# Fitting a minibinder to an acidic patch on alginate lyase

A surface crowded with aspartate and glutamate is an awkward place to bind. Carboxylates hold water tightly, and covering them costs energy. This site on alginate lyase poses that problem, with acidic side chains scattered among a few aromatic and aliphatic ones across its strands and loops. All structures and binding effects here are model predictions, and experiments might show something different.

Target sequence: MKNGGIKNLTVLFVFASLHSNVSVCEEVSTLKADGPNEGLSAYELIKNFAGKRPIESPDLYPENHPEIQHIYEDTDDVVGHHFVFLLHRDIDRDRDKYKRFSDRQRNEIKAYSGSKRRLKGYEGEILTYRWKFKLEPDMSLSKNFSHFFQLKSVDDGVGTPIFTFSGRHYRGEKWFAFSHAAVKKTTILEKNRWNKVSGVWLEAEVTAVYANKGTLKVTLKRLEDQVILMEYQSDTIDMWRGTKASHFVRPKWGLYRSLKSKSMLESEEDTIRFADFEVIKP

Starting minibinder, 87 residues: MSEIERELQRDAREIYARLAALVDGDFNDPRNKREIARALREAKEVLERYRGESKQARAMIKIAERMLRNGPNKGELKYLLMILQKV

Folding the sequences together gives this model.
């Protein structure tokens, strides 16, 4: 947000303040669905938001079911227009990976090197990511990863996301978790039972300062009553892996999951719904 | 196999036969689009009996609803046919 201070507050009284605040900031990037029947396609909306190649969905890869749309728009009474991300358990892969590397499947959108700088977190910078999403109560989960959001570093090839929203099925119970990895070892920061966070629209807010002694603040709030269902905060969490000025951290959203325990994934397909993405960089 | 499961199998075979007859038609022809949409609505209506009993039925209903909302396409119809065969 480009908000150092409100210079013309007096205008709201004289005419009404000139710079009431906090209104629209040039540093706020937004992605909103515009409805399944009109406007731009989901893919076009995402490209307008994040650049020419921000989409890692099965249908954009020739060997990975190009004739089936995997991101589409829908409408409901709570958020209105929104996006639906789809994965087919048995036929979708991870981009154009060979069969022997198809131990996972991916349908995600991302910021990346080709995206505008305001979507990328360079060393020392603060970014806030805000969005709405809905988890299905009967979503298939296994004992291996399912990610719905990642903060993913562009670095010297570590690979593991710095921060995720994830789901797992462990000992007969489904869980939703916030997870962190400074380098490779993943630690659960917070978790809740799946039935406490699924079936309702949530608003997520994630604020990070990208430093080795960084800051992370996360809230999940139920939209219907504004109750906070999960939260985490630290002022001393390692949020940075870069070694060069060109390195950065960037968001990914969607559904990305392991197939290593595929027999635990009981549904032929799963979906996740997202709405009203914002990326705020002062 | 329960009686509900046998009924679902029979209904799935009938739905399969009708949709399979349409899958190789011209998806840009308005008459074919209307016939596919009608067949999908009828399939959904039949499958609703099984929504509480079968995850496969719920998946097939979702696929039909998605095609009705977004317009039928050949890839999704082939995918629905694949699931119908597995019932």
């Amino acid at each position: 947000m480009k908000n150092g201070g409100i210079k013309n507050l007096t205008v709201l009284f004289v005419f009404a303040s000139l710079h009431s605040n906090v209104s629209v900031c040039e540093e706020v990037s937004t992605l909103k669905a515009d409805g399944p029947n009109e406007g731009l396609s989901a893919y076009e909306l995402i490209k307008n938001f994040a650049g020419k190649r921000p989409i890692e969905s099965p249908d954009l890869y020739p060997e990975n079911h190009p004739e089936i749309q995997h991101i589409y728009e829908d409408t409901d009474d709570v958020v209105g227009h929104h996006f639906v991300f789809l994965l087919h358990r048995d036929i979708d892969r991870d981009r154009d990976k060979y069969k022997r590397f198809s131990d996972r499947q991916r349908n995600e959108i991302k910021a990346y090197s080709g995206s505008k700088r305001r979507l990328k977190g360079y060393e020392g910078e603060i970014l806030t990511y805000r969005w709405k999403f809905k988890l299905e109560p009967d979503m298939s989960l296994s004992k291996n990863f399912s990610h719905f959001f990642q903060l993913k570093s562009v670095d010297d090839g570590v690979g593991t996301p710095i921060f995720t929203f994830s789901g797992r099925h462990y000992r007969g119970e489904k869980w939703f978790a916030f997870s962190h990895a400074a380098v490779k070892k993943t630690t659960i920061l917070e978790k809740n039972r799946w039935n406490k966070v699924s079936g309702v629209w949530l608003e997520a807010e994630v604020t990070a300062v990208y430093a080795n002694k960084g800051t992370l603040k996360v809230t999940l709030k139920r939209l219907e009553d504004q109750v906070i269902l999960m939260e985490y905060q630290s002022d001393t969490i390692d949020m940075w892996r870069g070694t060069k000025a060109s390195h950065f951290v960037r968001p990914k959203w969607g559904l990305y999951r392991s197939l290593k325990s595929k027999s635990m994934l009981e549904s032929e397909e799963d979906t996740i719904r997202f709405a009203d993405f914002e990326v705020i960089k002062p | 196999m329960s009686e509900i499961e046998r009924e679902l199998q029979r209904d799935a075979r009938e739905i399969y036969a009708r949709l399979a007859a349409l899958v190789d038609g011209d998806f840009n022809d308005p008459r074919n689009k209307r016939e596919i949409a009608r067949a999908l609505r009828e399939a959904k209506e039949v499958l609703e009996r099984y929504r509480g009993e079968s995850k496969q039925a719920r998946a097939m209903i979702k696929i039909a609803e998605r095609m009705l909302r977004n317009g039928p396409n050949k890839g999704e119809l082939k995918y629905l046919l694949m699931i119908l065969q597995k019932v």

The binder meets the target with its third and fourth helices. Each mutant is built from, and compared with, the parent sequence, meaning the best design so far.

## Arg66Trp + Tyr79Asn

Arg66Trp + Tyr79Asn in the binder greatly weakens predicted binding. In the parent, Arg66 on helix 3 lies against target Tyr72 and Leu86 and forms a salt bridge with Glu269. Tyr79 on helix 4 nestles against target Ile68, His88 and Ile91 and hydrogen-bonds to the Glu268 backbone. The mutant cannot be placed reliably, and either substitution could be responsible.

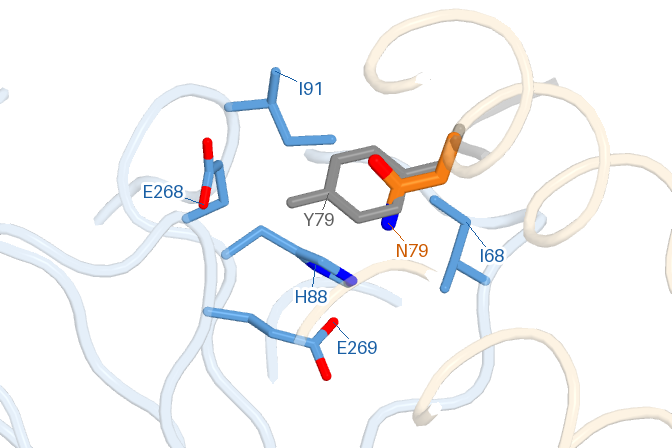
Tyr79Asn overlaid on the parent's pose, with the old side chain gray, the new one orange, and target residues including His88 and Ile91 blue. Throughout, dashed lines are the polar contacts of just the one model drawn; the discussion ignores those that don't recur across predictions.

## Arg69Gln + Lys86Ile

Swapped into the parent sequence, Arg69Gln + Lys86Ile severely impairs modelled binding. Arg69 on helix 3 pairs with target Asp74, and Lys86 on helix 4 with target Asp90. Neutral replacements cannot form these salt bridges, which may be why no convincing complex emerges.

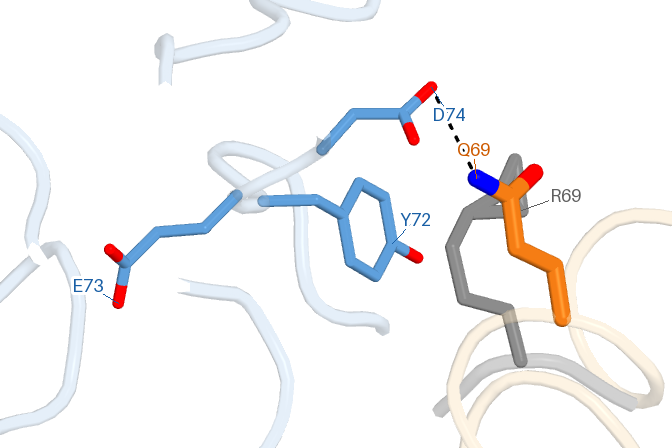
Arg69Gln beside target Tyr72, Glu73 and Asp74.

## Asn73His + Lys86Asp

Grafting Asn73His + Lys86Asp onto the parent sharply loosens its predicted grip. The binder's loop residue Asn73 only grazes target Glu67, while Lys86Asp puts a negative charge where lysine paired with target Asp90. Repulsion is plausible, though the mutant's placement is uncertain.

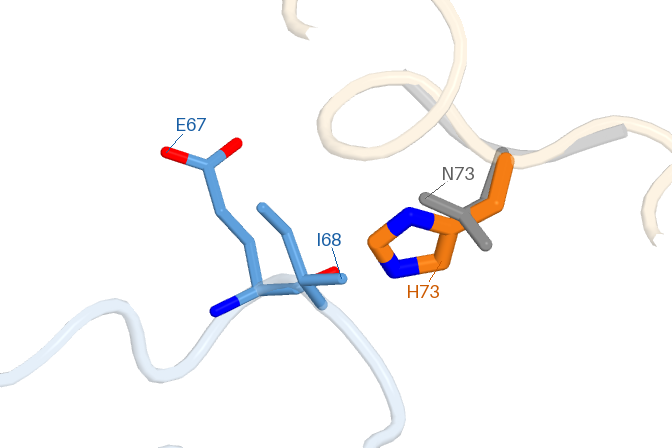
Asn73His overlaid on the parent's pose near target Glu67 and Ile68.

## Asn70Tyr + Tyr79Asn

Asn70Tyr + Tyr79Asn makes computed binding far weaker. Asn70 on helix 3 merely brushes target Pro36, Tyr72 and Glu73, so it has little contact to lose. Removing the well-packed Tyr79 ring seems the likelier cause, but there is no dependable pose to inspect.

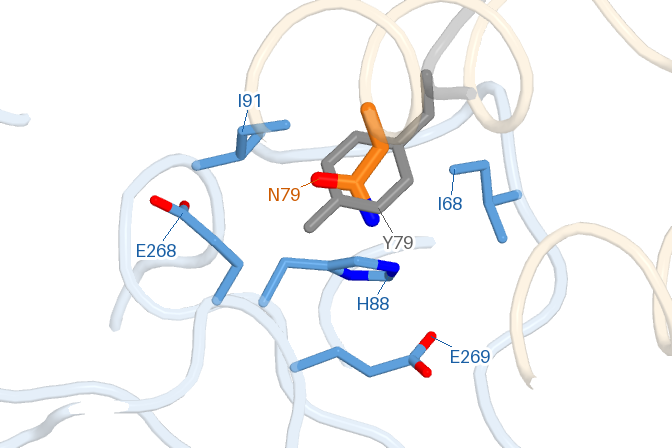
Tyr79Asn with target Ile68, His88 and Ile91.

## Asn70Phe + Tyr79His

Introducing Asn70Phe + Tyr79His impairs predicted binding. Phe70 settles against target Pro36, Tyr72 and Asp74, but His79 retains only the contact with target His88 and loses the backbone hydrogen bond. The smaller ring apparently costs more than any gain at position 70.

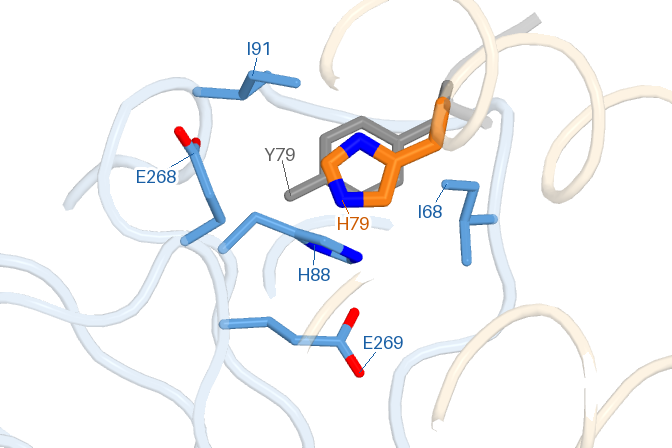
Tyr79His with target His88, Ile91 and Glu268.

## Asn70Gln + Ile83Val

Adding Asn70Gln + Ile83Val improves the binder's modelled grip. Glutamine, one carbon longer than asparagine, rests on target Tyr72 and hydrogen-bonds to the Glu73 backbone. On helix 4, Val83 sits against target Glu268, which Ile83 only skimmed. Either could help, and both carry forward into the new parent sequence.

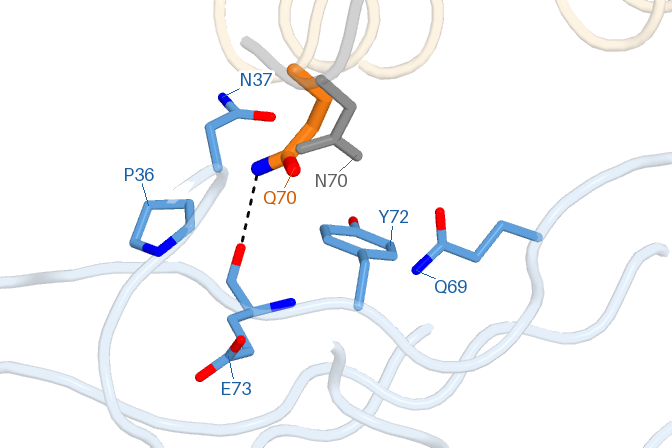
Asn70Gln with target Pro36, Tyr72 and Glu73.

## Gly75Glu + Tyr79Asn

Gly75Glu + Tyr79Asn greatly weakens expected binding, leaving no credible pose. Gly75 on helix 4 lightly touches target Glu67 and Ile68, so glutamate could bring crowding and repulsion. The Tyr79 ring is also missing again, a loss shared by several poor mutants.

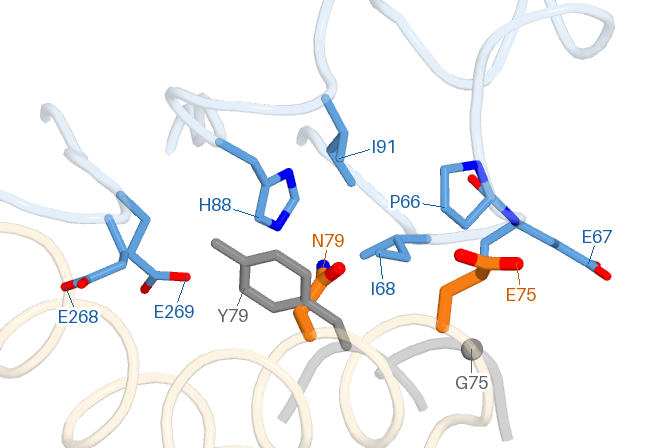
Gly75Glu + Tyr79Asn overlaid on the parent's pose near target Glu67, Ile68 and His88.

## Ala21Pro + Lys74Arg

Swapped into the parent, Ala21Pro + Lys74Arg boosts predicted binding. Neither position 21 on helix 1 nor position 74 on helix 4 touches the target consistently, before or after, so contacts do not explain the gain. Both substitutions join the parent sequence.

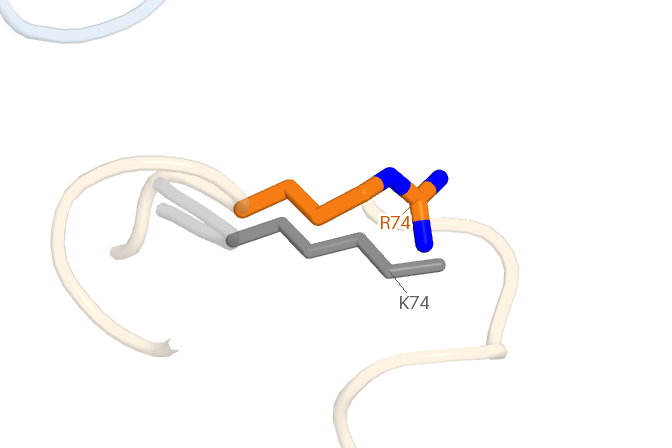
Lys74Arg, with no target residue close enough to draw.

## Gln56Met + Ile63Phe

Grafting on Gln56Met + Ile63Phe loosens the computed grip drastically. On the parent's helix 3, Gln56 grazes target Glu268, while Ile63 lay against target Glu269 in the starting design. A bulky phenyl ring may fit poorly beside that acidic stretch, although no reliable pose confirms this.

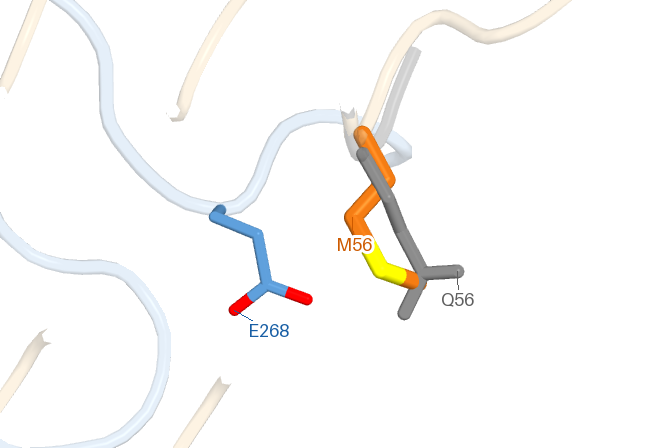
Gln56Met overlaid on the parent's pose beside target Glu268.

## Arg66Ile + Asn73Lys

Arg66Ile + Asn73Lys severely weakens predicted binding and leaves the binder's position unresolved. Isoleucine lacks the reach and charge that let arginine pair with target Glu269. A new lysine at position 73, near target Glu67 in the parent, does not appear to compensate.

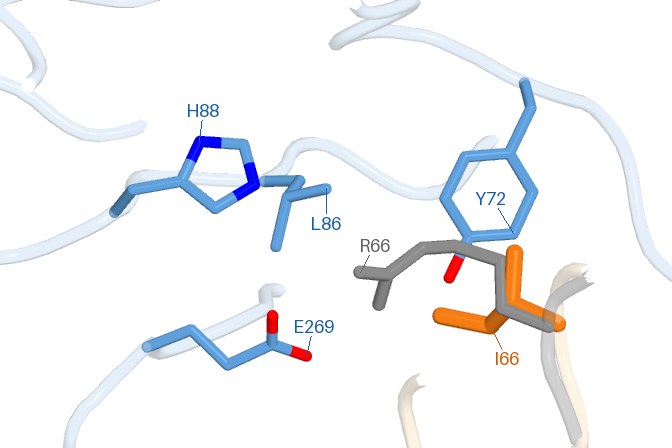
Arg66Ile overlaid on the parent's pose near target Tyr72, Leu86 and Glu269.

## Arg66Leu + Arg69His

Placed in the parent sequence, Arg66Leu + Arg69His greatly impairs modelled binding. Leu66 still contacts target Tyr72 and Leu86, but His69 only brushes target Pro36 and Glu73. The salt bridges to target Glu269 and Asp74 vanish, and the binder shifts. This suggests that nonpolar packing cannot stand in for the arginines' charge pairing.

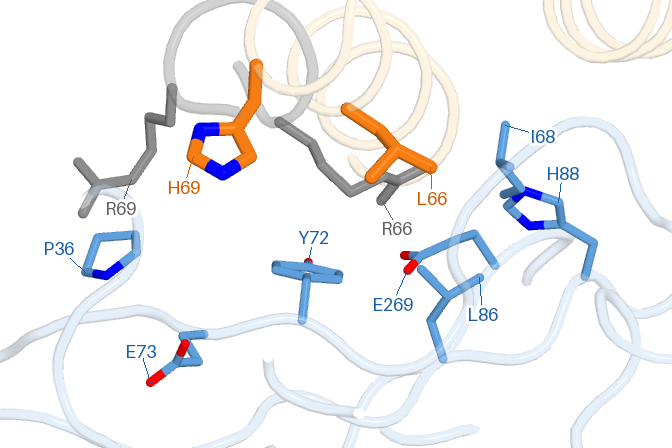
Arg66Leu + Arg69His with target Pro36, Tyr72, Leu86 and Glu269.

## Arg13Glu + Ala59Leu

Adding Arg13Glu + Ala59Leu sharply loosens the predicted grip. Position 13 on helix 1 makes no lasting target contact. On helix 3, Ala59 touches target Glu268, and leucine extends to Glu269 as well. However, Tyr79 loses its hydrogen bond to target Glu268, Val83 loses its packing there, and Lys62 parts from target Asp138. The extra bulk may disturb the fit, though the charge reversal could also matter.

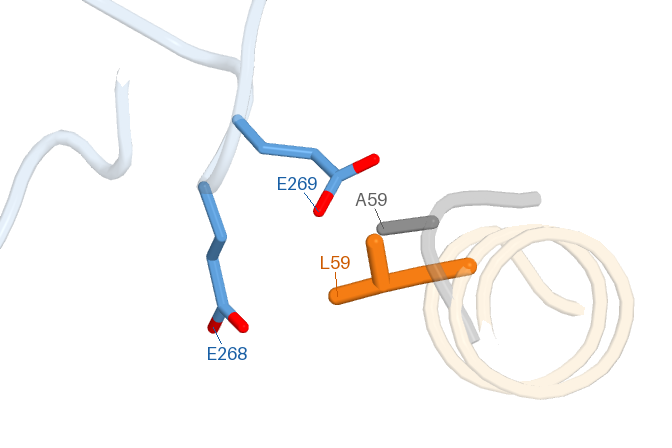
Ala59Leu beside target Glu268 and Glu269.

## Gln70Met + Glu76Thr

Gln70Met + Glu76Thr leaves computed binding about as it is. Met70 stays against target Tyr72 without the hydrogen bond to Glu73, and Thr76 on helix 4 gives up most of the contact with target Ile68. Gains elsewhere, including a salt bridge from binder Arg58 to target Asp138, may offset these losses. The parent sequence is retained.

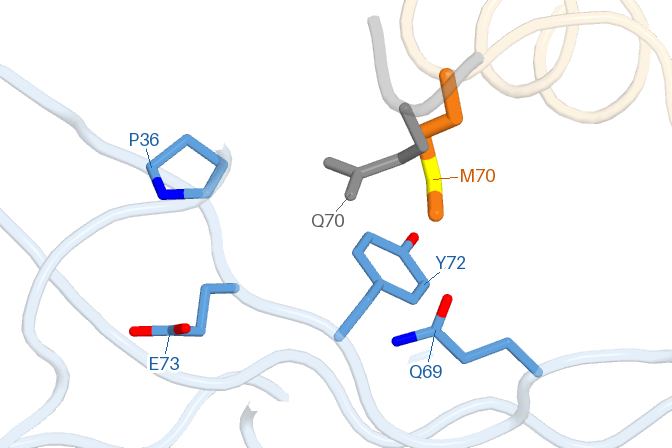
Gln70Met with target Pro36, Tyr72 and Glu73.

## Glu76Tyr + Val83Arg

Swapping in Glu76Tyr + Val83Arg badly impairs predicted binding, and no trustworthy pose results. In the parent, Glu76 rests on target Ile68 and Val83 on target Glu268. Both replacements are larger, so crowding may outweigh any attraction from the added positive charge.

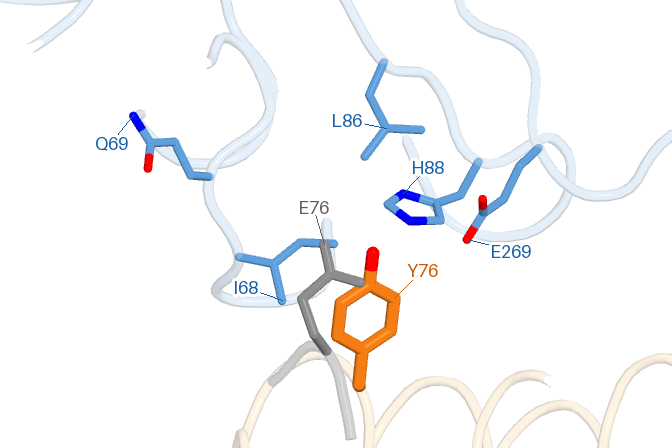
Glu76Tyr with target Ile68, His88 and Glu269.

## Arg66Lys + Tyr79His

Grafting Arg66Lys + Tyr79His onto the parent greatly loosens its expected grip. Although a positive charge and an aromatic ring remain, the mutant finds no clear placement. Lysine may not reproduce arginine's fit against target Tyr72, Leu86 and Glu269, and histidine at position 79 has already shown reduced contact.

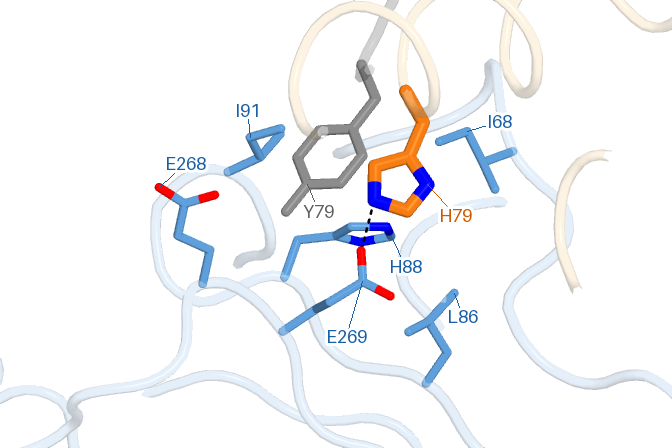
Tyr79His among target Ile68, His88, Ile91 and Glu268.

## Lys55Glu + Arg66Pro

Lys55Glu + Arg66Pro drastically weakens modelled binding. Lys55 on helix 3 pairs with target Glu266, which glutamate would tend to repel. Proline removes the charge facing target Glu269 and may distort the helix. Either could explain the lack of a convincing complex.

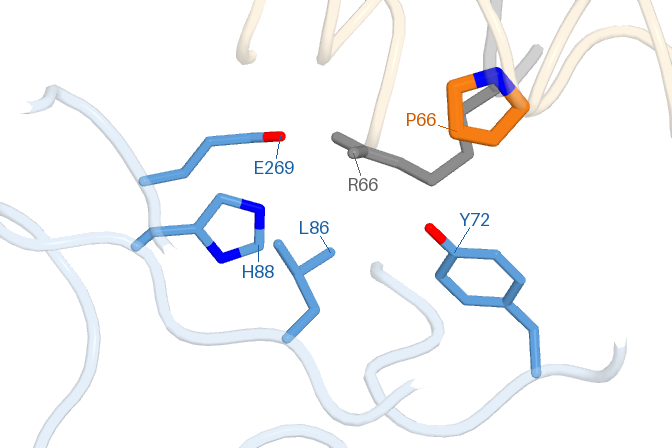
Arg66Pro overlaid on the parent's pose near target Tyr72, Leu86 and Glu269.

## Gln70Phe + Val83Ile

Introduced into the parent sequence, Gln70Phe + Val83Ile boosts predicted binding. Phe70 gives up the hydrogen bond to target Glu73 but sets an aromatic ring against Tyr72, while Ile83 maintains contact with target Glu268. Elsewhere, binder Gln56 and Glu76 gain hydrogen bonds to target Glu268 and His88 respectively, and Arg58 pairs with target Asp138. Binder Lys86 loses both a salt bridge to target Glu268 and an unfavorable approach to Arg89. Ring packing and these rearrangements may all contribute, and both substitutions are kept.

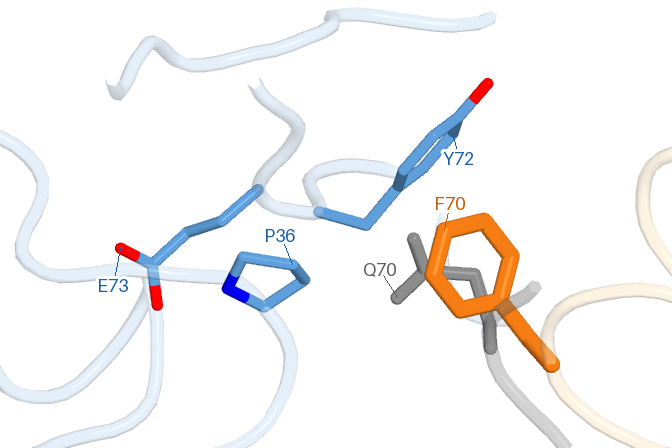
Gln70Phe with target Pro36, Tyr72 and Glu73.

## The best design: Ala21Pro + Asn70Phe + Lys74Arg

That last mutant is the best overall, with far better predicted binding than the start and a confidently modelled interface. Position 83 is back to its starting isoleucine.

Final sequence: MSEIERELQRDAREIYARLAPLVDGDFNDPRNKREIARALREAKEVLERYRGESKQARAMIKIAERMLRFGPNRGELKYLLMILQKV

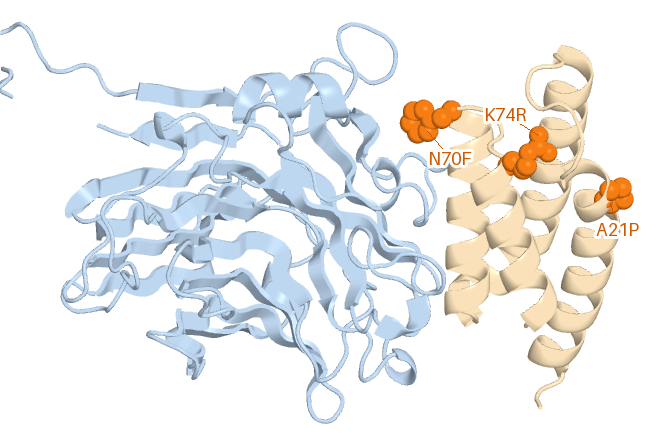
The final complex, with the target pale blue, the binder pale orange, and side chains that differ from the start as orange spheres.

## What this target wants from a binder

The predictions favor a positively charged helix 3: Lys55 facing target Glu266, Arg58 and Lys62 facing Asp138, Arg66 facing Glu269, and Arg69 facing Asp74. They particularly support arginine at binder position 66 and tyrosine at 79, each combining packing with polar bonding. Every mutant replacing either fares worse, although each also carries another substitution.

Around these residues, the favored design puts Phe70 against target Tyr72, Met82 against target Ile91, and a branched nonpolar side chain at 83 against target Glu268. It also keeps Pro21 and Arg74, whose joint benefit is unexplained.

The predictions argue against acidic residues at binder positions 55, 75 and 86 and, tentatively, against added bulk at 59, 63 and 76 or arginine at 83. Even on this acidic surface, positive charge appears to help only where the side chain also fits.